Stepwise edits to an antibody Fv against a DUF3263 protein

The target is a DUF3263 domain-containing protein from Actinoalloteichus, or possibly one domain of it. Its site is mostly helical, with some loop residues, and mixes charged, polar and nonpolar side chains. All structures and binding effects are predicted in silico, not measured.

Target sequence: MTTAWPPDDPEEQVAAVRFATSWWRYPGSLEQAARERYGVTGARFWQGINSLITERHVMAALPNECNRLLRLRDRRRVARTRRRGGYRDCG

Starting Fv: VH: EVQLVESGGGLVQPGGSLRLSCAASGYTISNYYINWVRQAPGKGLEWVGDILPSLGHTNYNQNFKDRFTISRDKSKNTAYLQMNSLRAEDTAVYYCARIKRWPFGVNIIAYWGQGTLVTVSS VL: DIQMTQSPSSLSASVGDRVTITCRASESTIDNGIDRLNWFQQKPGKAPKLLIYSASNLHSGVPSRFSGSGSGTDFTLTISSLQPEDFATYYCHQYSLTKDAFGQGTKVEIK

Predicted starting complex, target first:
Amino acid sequence: MTTAWPPDDPEEQVAAVRFATSWWRYPGSLEQAARERYGVTGARFWQGINSLITERHVMAALPNECNRLLRLRDRRRVARTRRRGGYRDCG
Amino acid sequence: EVQLVESGGGLVQPGGSLRLSCAASGYTISNYYINWVRQAPGKGLEWVGDILPSLGHTNYNQNFKDRFTISRDKSKNTAYLQMNSLRAEDTAVYYCARIKRWPFGVNIIAYWGQGTLVTVSS
Amino acid sequence: DIQMTQSPSSLSASVGDRVTITCRASESTIDNGIDRLNWFQQKPGKAPKLLIYSASNLHSGVPSRFSGSGSGTDFTLTISSLQPEDFATYYCHQYSLTKDAFGQGTKVEIK
Repeated sequence: MTTAWPPDDPEEQVAAVRFATSWWRYPGSLEQAARERYGVTGARFWQGINSLITERHVMAALPNECNRLLRLRDRRRVARTRRRGGYRDCG
Repeated sequence: EVQLVESGGGLVQPGGSLRLSCAASGYTISNYYINWVRQAPGKGLEWVGDILPSLGHTNYNQNFKDRFTISRDKSKNTAYLQMNSLRAEDTAVYYCARIKRWPFGVNIIAYWGQGTLVTVSS
Repeated sequence: DIQMTQSPSSLSASVGDRVTITCRASESTIDNGIDRLNWFQQKPGKAPKLLIYSASNLHSGVPSRFSGSGSGTDFTLTISSLQPEDFATYYCHQYSLTKDAFGQGTKVEIK
């Protein structure tokens, strides 16, 4: 079933982050599993997850998962910033 | 249309308690953080804290954490600020405000009520 | 905690002047590639009004004479040609994982 991405419902937001950190439990790739559950893959999936892990209620519910994902996000950002600098919100 | 109306302000003696209400209309409060922001006469804006009504999750400015409590009643579409052990320096206009959402996790206080005045004086 | 320092604290200006207000954050405001720095206007007796979000984006209904610039720690609000209705106090604002914070404000007065 396809829903809005990222979800608007706070409980579904927590569930999405838990899903992202449990991907080893799904057959095939996380991207395939995310398409089946949320209707998105690749950069769009991770852009949504990266916006959720800094939500106050998500961090409170899943601190270890959020901190792990933040470390991964920040590692990628440091590598890109060295090469090209930051980016801007298009909206 | 989103509207927020604060009420419950008034004159209270030091050491007293007061509960402010933030009645929301034009939307259901469940999924949007509601914030309390205060402003002492002639001073700047000071964030007090927030609540996510669906989950009851709250965050507080450290300056208030032991004296002020934010709560809600979803059935009344209303958030509350309970203020205890009030002091003269708590005299301020108290605003409630709701976030507006933009893509990529941008959540910013954008819908403000008119404010309610709390005066703490003997 | 992030400290937000505005400069100047107040200024006097005439209608038609170009006005520049700065905001410095004690640490970077960037999260997920977005500056979490916003600008508000407040007139006496009124609630604050959002002008600029995410450093440089004009909020709906805000006149184009307002603009925001900067990134990271140093930000600027510019009013290109000051109008009578622009005499107000301006606040920068940041939000984080656990809290919101406002700068101390910059009062723009009639010269």

Numbering runs sequentially along each chain. Antibody residues are labelled heavy or light, and all others belong to the target. Initially, the heavy chain covers Pro10, Glu11 and His57, the light chain reaches Thr54 and Arg73, and both meet Arg56. Each step is compared with the reference, the best design so far.

1. Light asparagine 32 to phenylalanine is paired with light threonine 98 to leucine. The asparagine grazes Asn50, Arg73 and Arg77, and the threonine grazes Arg56. Predicted affinity decreases. No reliable pose emerges, but greasy side chains may suit these polar neighbours poorly. The start remains the reference.

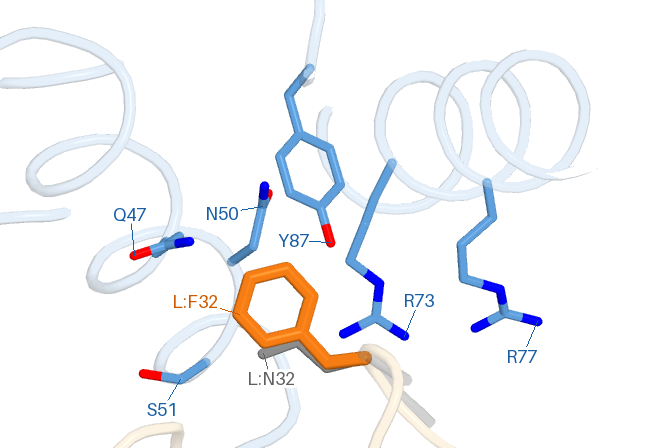
Light asparagine 32 to phenylalanine, with Asn50, Arg73 and Arg77; close-ups show old side chains in gray, new ones in orange and target residues in blue. Each close-up shows one of several predicted models, with close polar atoms joined by dashes; the text follows the consensus of the predictions, so the two can differ.

2. Heavy aspartate 50 to asparagine accompanies light aspartate 100 to glutamate. Both aspartates form salt bridges with Arg56. The calculation strongly disfavors the pair, which is dropped. The pose is uncertain; removing one charge and displacing the other probably disrupts the acidic cradle around the arginine.

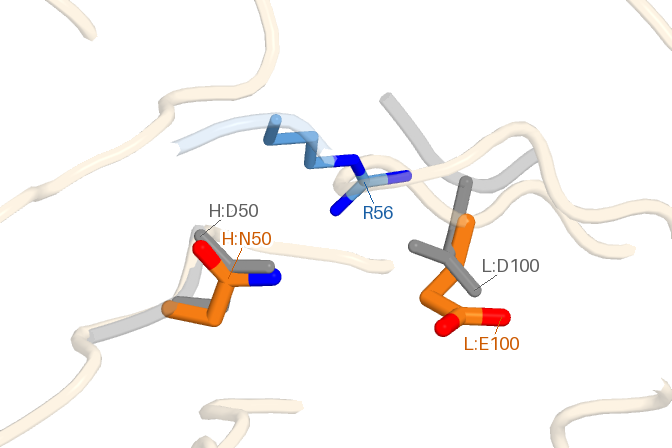
Heavy aspartate 50 to asparagine and light aspartate 100 to glutamate, overlaid on the reference pose, with Arg56.

3. The edits are light serine 54 to aspartate and light leucine 97 to phenylalanine. The serine has no lasting target contact, while the leucine rests against Thr54 and hydrogen-bonds to Arg56 through its backbone. Together they are predicted to impair binding and are not kept. The complex cannot be placed confidently. The ring may be too bulky, although the new charge could also matter.

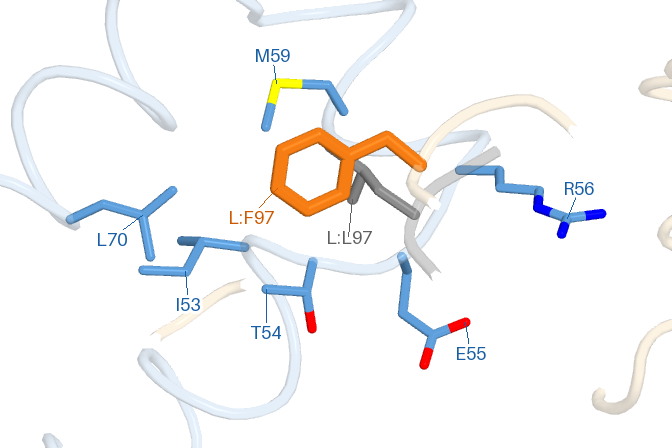
Light leucine 97 to phenylalanine, with Thr54, Arg56 and Met59.

4. Light leucine 97 to methionine is combined with light aspartate 100 to asparagine, altering the neighbour of Thr54 and a salt-bridge partner of Arg56. This variant is less likely to bind, by the model, and is discarded. Its contacts are unresolved. Loss of the charge is a plausible cause, as is methionine's greater flexibility.

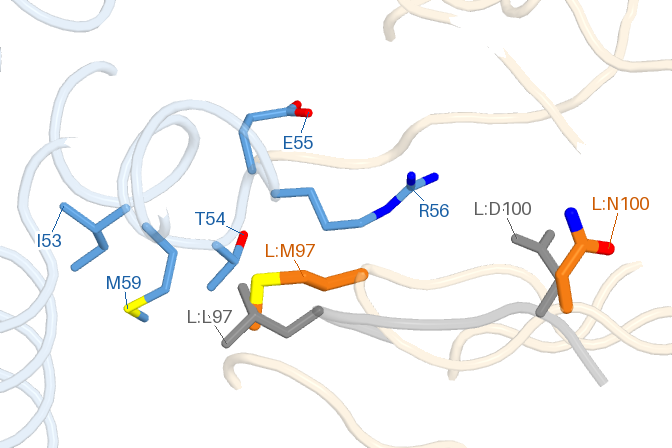
Light leucine 97 to methionine and light aspartate 100 to asparagine, with Thr54, Arg56 and Met59.

5. Light aspartate 31 to tyrosine comes with light glycine 33 to alanine. The aspartate pairs with Arg73, and the glycine brushes Arg77. Predicted affinity is essentially unchanged, so the reference stands. The pose shifts, and neither new residue holds a steady contact. Heavy Phe104 leaves Gln47, and light Arg36 loses its hydrogen bond to Thr54. Light Asn32 may compensate by bonding to the Asn50 backbone and settling against Thr54.

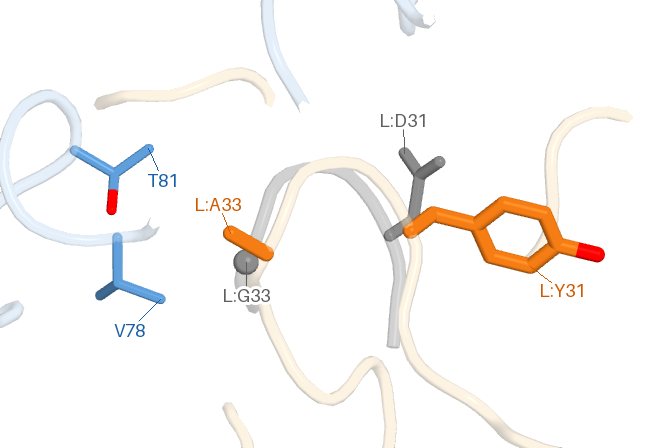
Light aspartate 31 to tyrosine and light glycine 33 to alanine, with the old binder overlaid on the new pose, and Val78 and Thr81.

6. Light tyrosine 95 to glycine removes a side chain that only skims Arg56. The edit is predicted to diminish binding and is set aside. No dependable pose results. So faint a contact hardly explains the loss; glycine may instead loosen light CDR3, whose backbone holds Arg56.

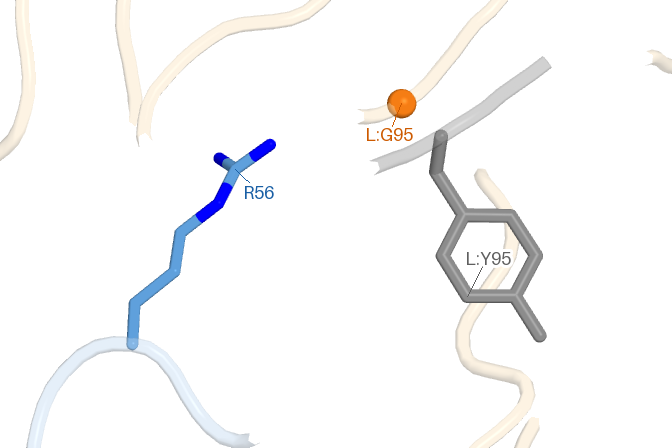
Light tyrosine 95 to glycine, with Arg56.

7. Heavy asparagine 31 to aspartate changes a residue lying against Pro10. Predicted affinity decreases, and the asparagine stays. The binding geometry is uncertain, but because shape is nearly preserved, repulsion from nearby Asp8 and Asp9 is the likely reason.

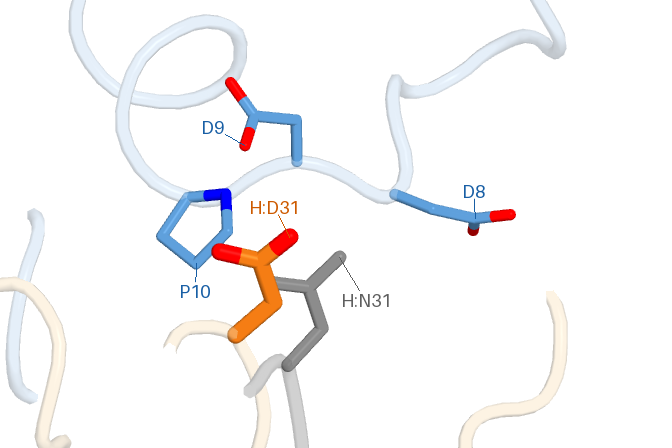
Heavy asparagine 31 to aspartate, with Asp8, Asp9 and Pro10.

8. This step joins light tyrosine 53 to phenylalanine, in the framework, with light serine 54 to isoleucine, in CDR2. Neither original residue touches the target consistently. The pair is disfavored by the calculation and dropped. There is no trustworthy pose, and the contacts offer no explanation.

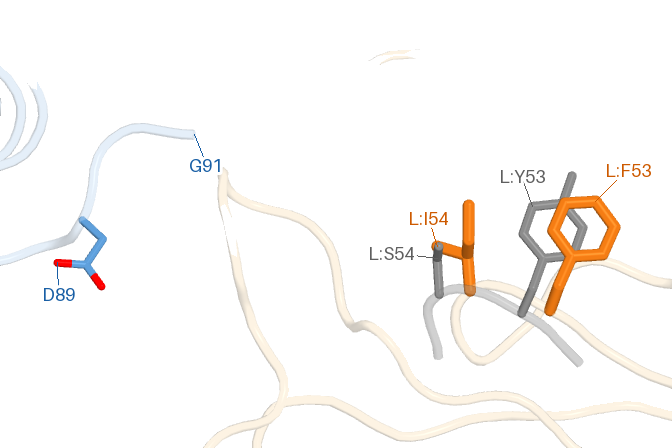
Light tyrosine 53 to phenylalanine and light serine 54 to isoleucine, with Asp89 and Gly91.

9. Heavy arginine 101 to aspartate is made alongside light arginine 36 to glutamine. The first arginine just reaches Gln13, and the second hydrogen-bonds to Thr54. Predicted affinity falls sharply, and both arginines are retained. No pose is well supported. The charge reversal may repel Asp8, and the shorter glutamine may miss Thr54.

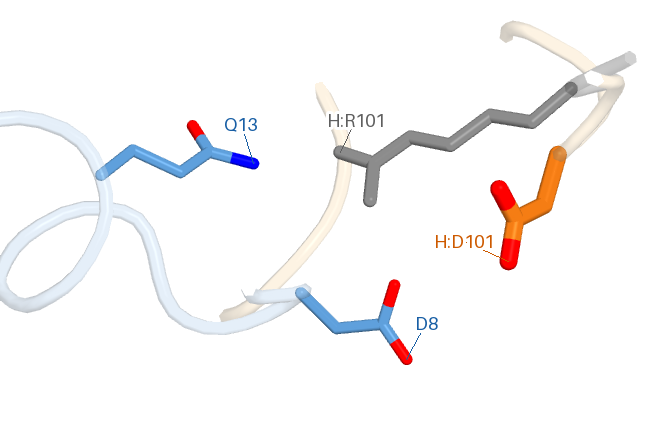
Heavy arginine 101 to aspartate, overlaid on the reference pose, with Asp8 and Gln13.

10. Heavy leucine 55 to asparagine is tested with light aspartate 100 to asparagine. The leucine covers Pro10, Glu11 and His57, and the aspartate pairs with Arg56. The variant is much less likely to bind, by the model, and is rejected. Its placement is unclear. The loss exceeds that of step 4, which shares the light edit, hinting that a polar amide fits poorly beside Pro10.

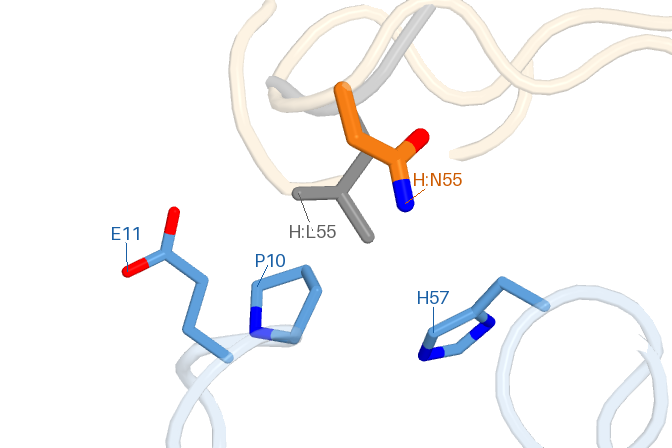
Heavy leucine 55 to asparagine, overlaid on the reference pose, with Pro10, Glu11 and His57.

11. Heavy phenylalanine 104 to leucine accompanies light aspartate 100 to glutamate. The ring leans on Gln47, and the aspartate engages Arg56. These edits are predicted to impair binding severely and are not kept. The interface is unresolved. Leucine offers less surface, and glutamate may overshoot the salt-bridge position.

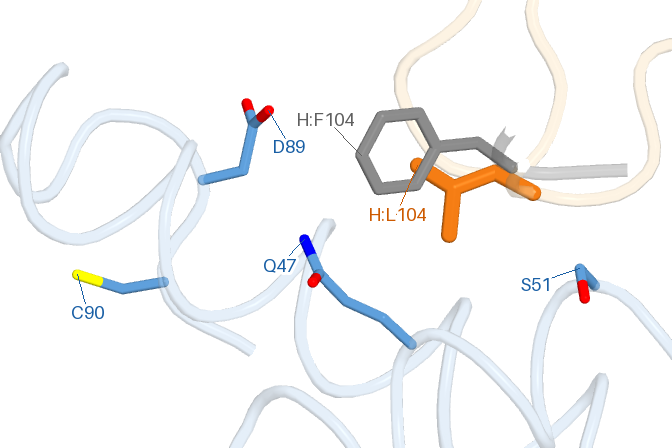
Heavy phenylalanine 104 to leucine, with Gln47 and Ser51.

12. Heavy leucine 55 to proline alters the residue spanning Pro10, Glu11 and His57. Predicted binding is about the same, and the reference is unchanged. Proline keeps only a faint contact with Pro10. The leucine's wider reach thus seems dispensable, unless proline's rigidity offsets its loss.

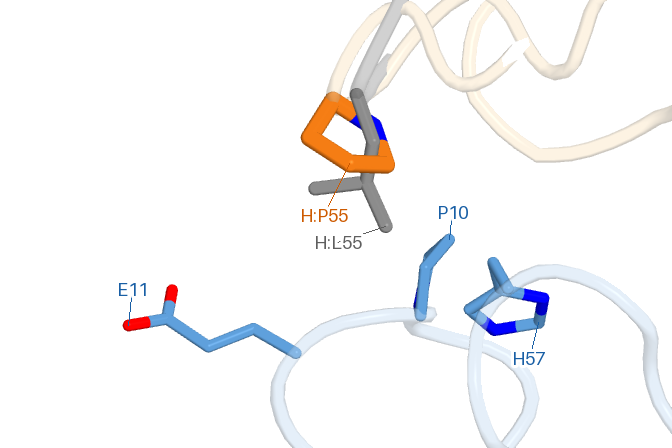
Heavy leucine 55 to proline, with Pro10, Glu11 and His57.

13. The edits are heavy aspartate 50 to tryptophan and light serine 96 to glutamate. Both original residues hold Arg56, the aspartate by a salt bridge and the serine through its backbone. The calculation heavily disfavors the variant, which is discarded. No convincing pose is found. Tryptophan removes a charge and probably crowds the arginine, and the added glutamate does not rescue the pair.

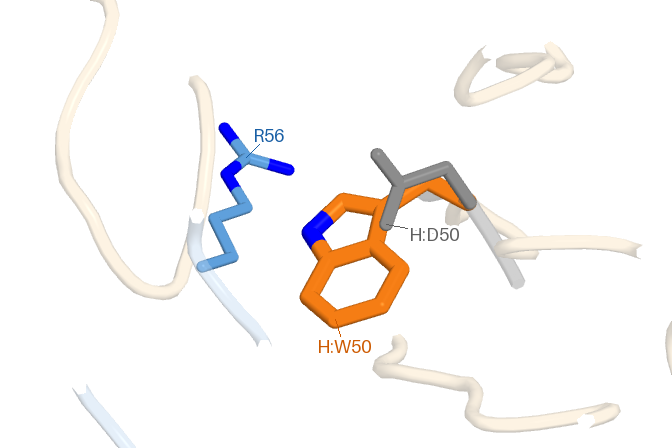
Heavy aspartate 50 to tryptophan, with Arg56.

14. Light leucine 97 to isoleucine moves a branch point in the side chain beside Thr54, at a residue whose backbone bonds to Arg56. Predicted affinity increases greatly, and this design becomes the reference. Isoleucine keeps both contacts and adds Met59, while light Asn32 gains a hydrogen bond to Arg77. Branching nearer the backbone probably fits this small nonpolar patch better and may steady the loop.

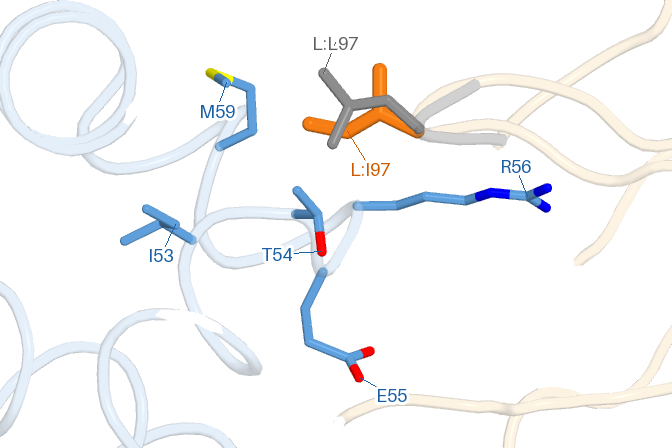
Light leucine 97 to isoleucine, with Thr54, Arg56 and Met59.

15. Heavy phenylalanine 104 to valine is paired with light isoleucine 97 to glutamine. The ring now only brushes Gln47 and Ser51, while the isoleucine contacts Thr54, Met59 and, by its backbone, Arg56. The pair is predicted to diminish binding greatly, so the step 14 design stays. The pose is indeterminate. Glutamine probably suits Met59 poorly, and valine may be too short to reach the target.

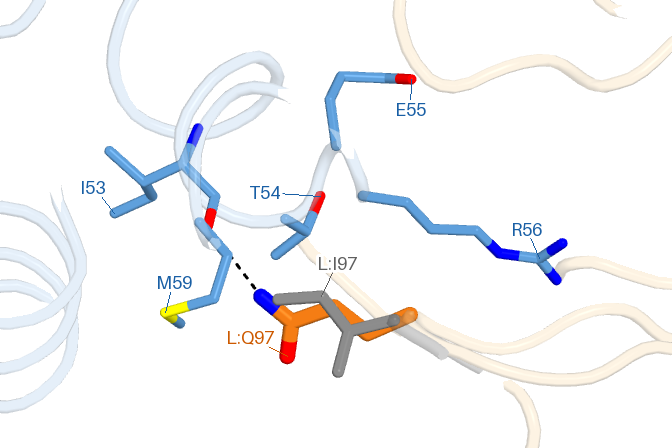
Light isoleucine 97 to glutamine, with Thr54, Arg56 and Met59.

16. Heavy asparagine 31 to lysine comes with heavy phenylalanine 104 to tryptophan. The asparagine lies against Pro10, and the phenylalanine skims Gln47 and Ser51. The pair is predicted to boost binding and is carried forward. Heavy Lys31 forms a salt bridge with Asp8, and heavy Trp104 spreads across Pro6, Gln47, Gly48 and Cys90. Heavy Arg101 also pairs with Asp8, and light Asp31 gains packing and a hydrogen bond with Thr54. Charge complementarity and a broader ring may both contribute, but they are not tested separately.

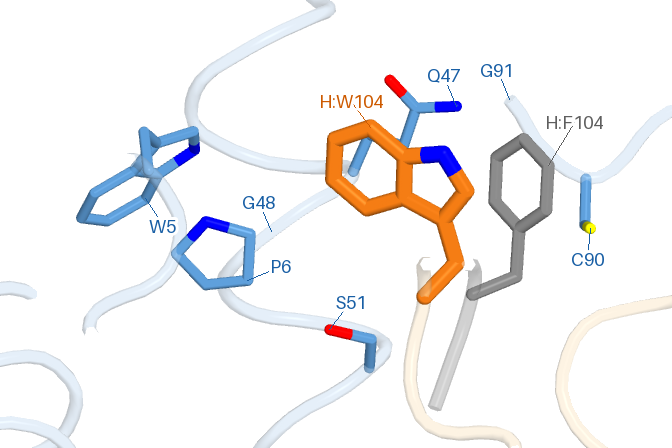
Heavy phenylalanine 104 to tryptophan, with Pro6, Gln47, Gly48 and Cys90.

17. Light tyrosine 95 to arginine is combined with light lysine 99 to threonine. The tyrosine grazes Arg56, and the lysine bonds to it through the backbone. The calculation favors the variant, which becomes the reference. Light Thr99 keeps the backbone bond, and light Arg95 lies against Arg56 despite their like charges, while light Arg36 loses its bond to Thr54. The contacts do not clearly explain the gain. Nearby aspartates and removal of the lysine may offset the repulsion.

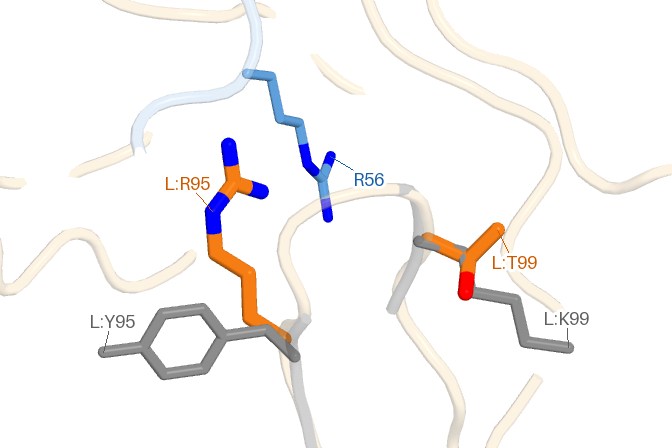
Light tyrosine 95 to arginine and light lysine 99 to threonine, with Arg56.

18. Light serine 96 to isoleucine accompanies light threonine 99 to leucine. Both original residues make backbone hydrogen bonds to Arg56. Predicted affinity holds roughly level, and the edits are not adopted. Both bonds persist, and heavy Trp47 comes against Arg56. The tolerance probably reflects contacts that do not rely on the side chains.

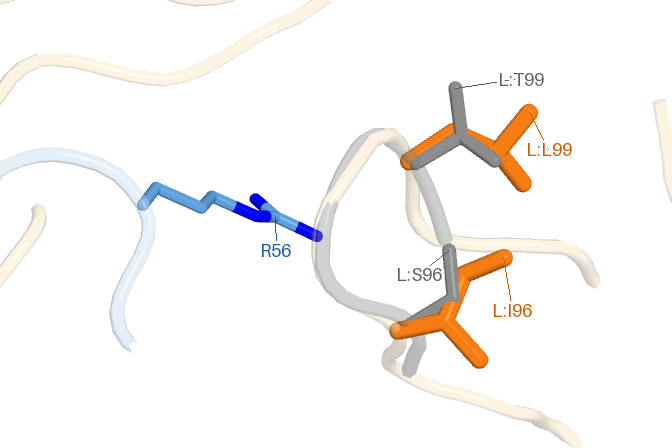
Light serine 96 to isoleucine and light threonine 99 to leucine, with Arg56.

The best design overall is that of step 17, carrying heavy Lys31 and Trp104 and light Arg95, Ile97 and Thr99. It is predicted to bind far better than the start, and its interface is modelled with confidence.

Final Fv: VH: EVQLVESGGGLVQPGGSLRLSCAASGYTISKYYINWVRQAPGKGLEWVGDILPSLGHTNYNQNFKDRFTISRDKSKNTAYLQMNSLRAEDTAVYYCARIKRWPWGVNIIAYWGQGTLVTVSS VL: DIQMTQSPSSLSASVGDRVTITCRASESTIDNGIDRLNWFQQKPGKAPKLLIYSASNLHSGVPSRFSGSGSGTDFTLTISSLQPEDFATYYCHQRSITTDAFGQGTKVEIK

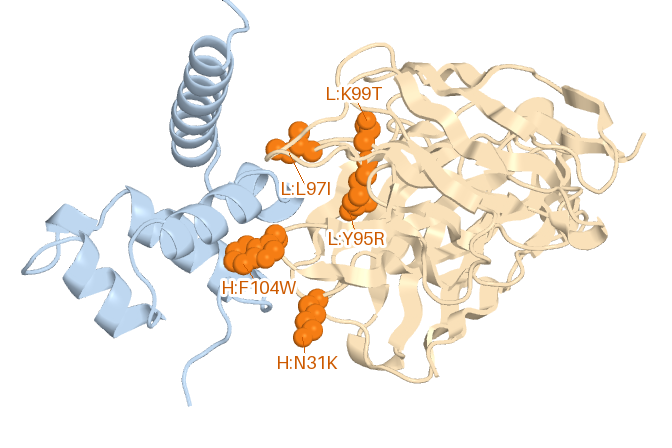
The whole final complex, with the target in pale blue, the binder in pale orange and side chains that differ from the start as orange spheres.

The predictions favor an interface centred on Arg56, held by aspartates at heavy 50 and light 100 and by the backbone of light 96, 97 and 99. Every variant altering either aspartate fares worse, although each carries a second edit. Light 96 and 99 tolerate some side-chain variation. The clearest single preference is isoleucine at light 97, against Thr54 and Met59.

Near Asp8, the calculation favors positive residues at heavy 31 and 101. Heavy 104 appears to want a large aromatic ring over Pro6, Gln47 and Gly48. Heavy Tyr33 hydrogen-bonds to the target's His57, heavy Asn107 bonds to Glu55, and heavy Leu52 covers Pro10, but none of the three is varied.

The predictions argue against aspartate at heavy 31 and glycine at light 95. On the weaker evidence of paired edits, they also disfavor an acid at heavy 101, smaller side chains at heavy 104, asparagine at heavy 55, and aromatic, flexible or polar replacements at light 97.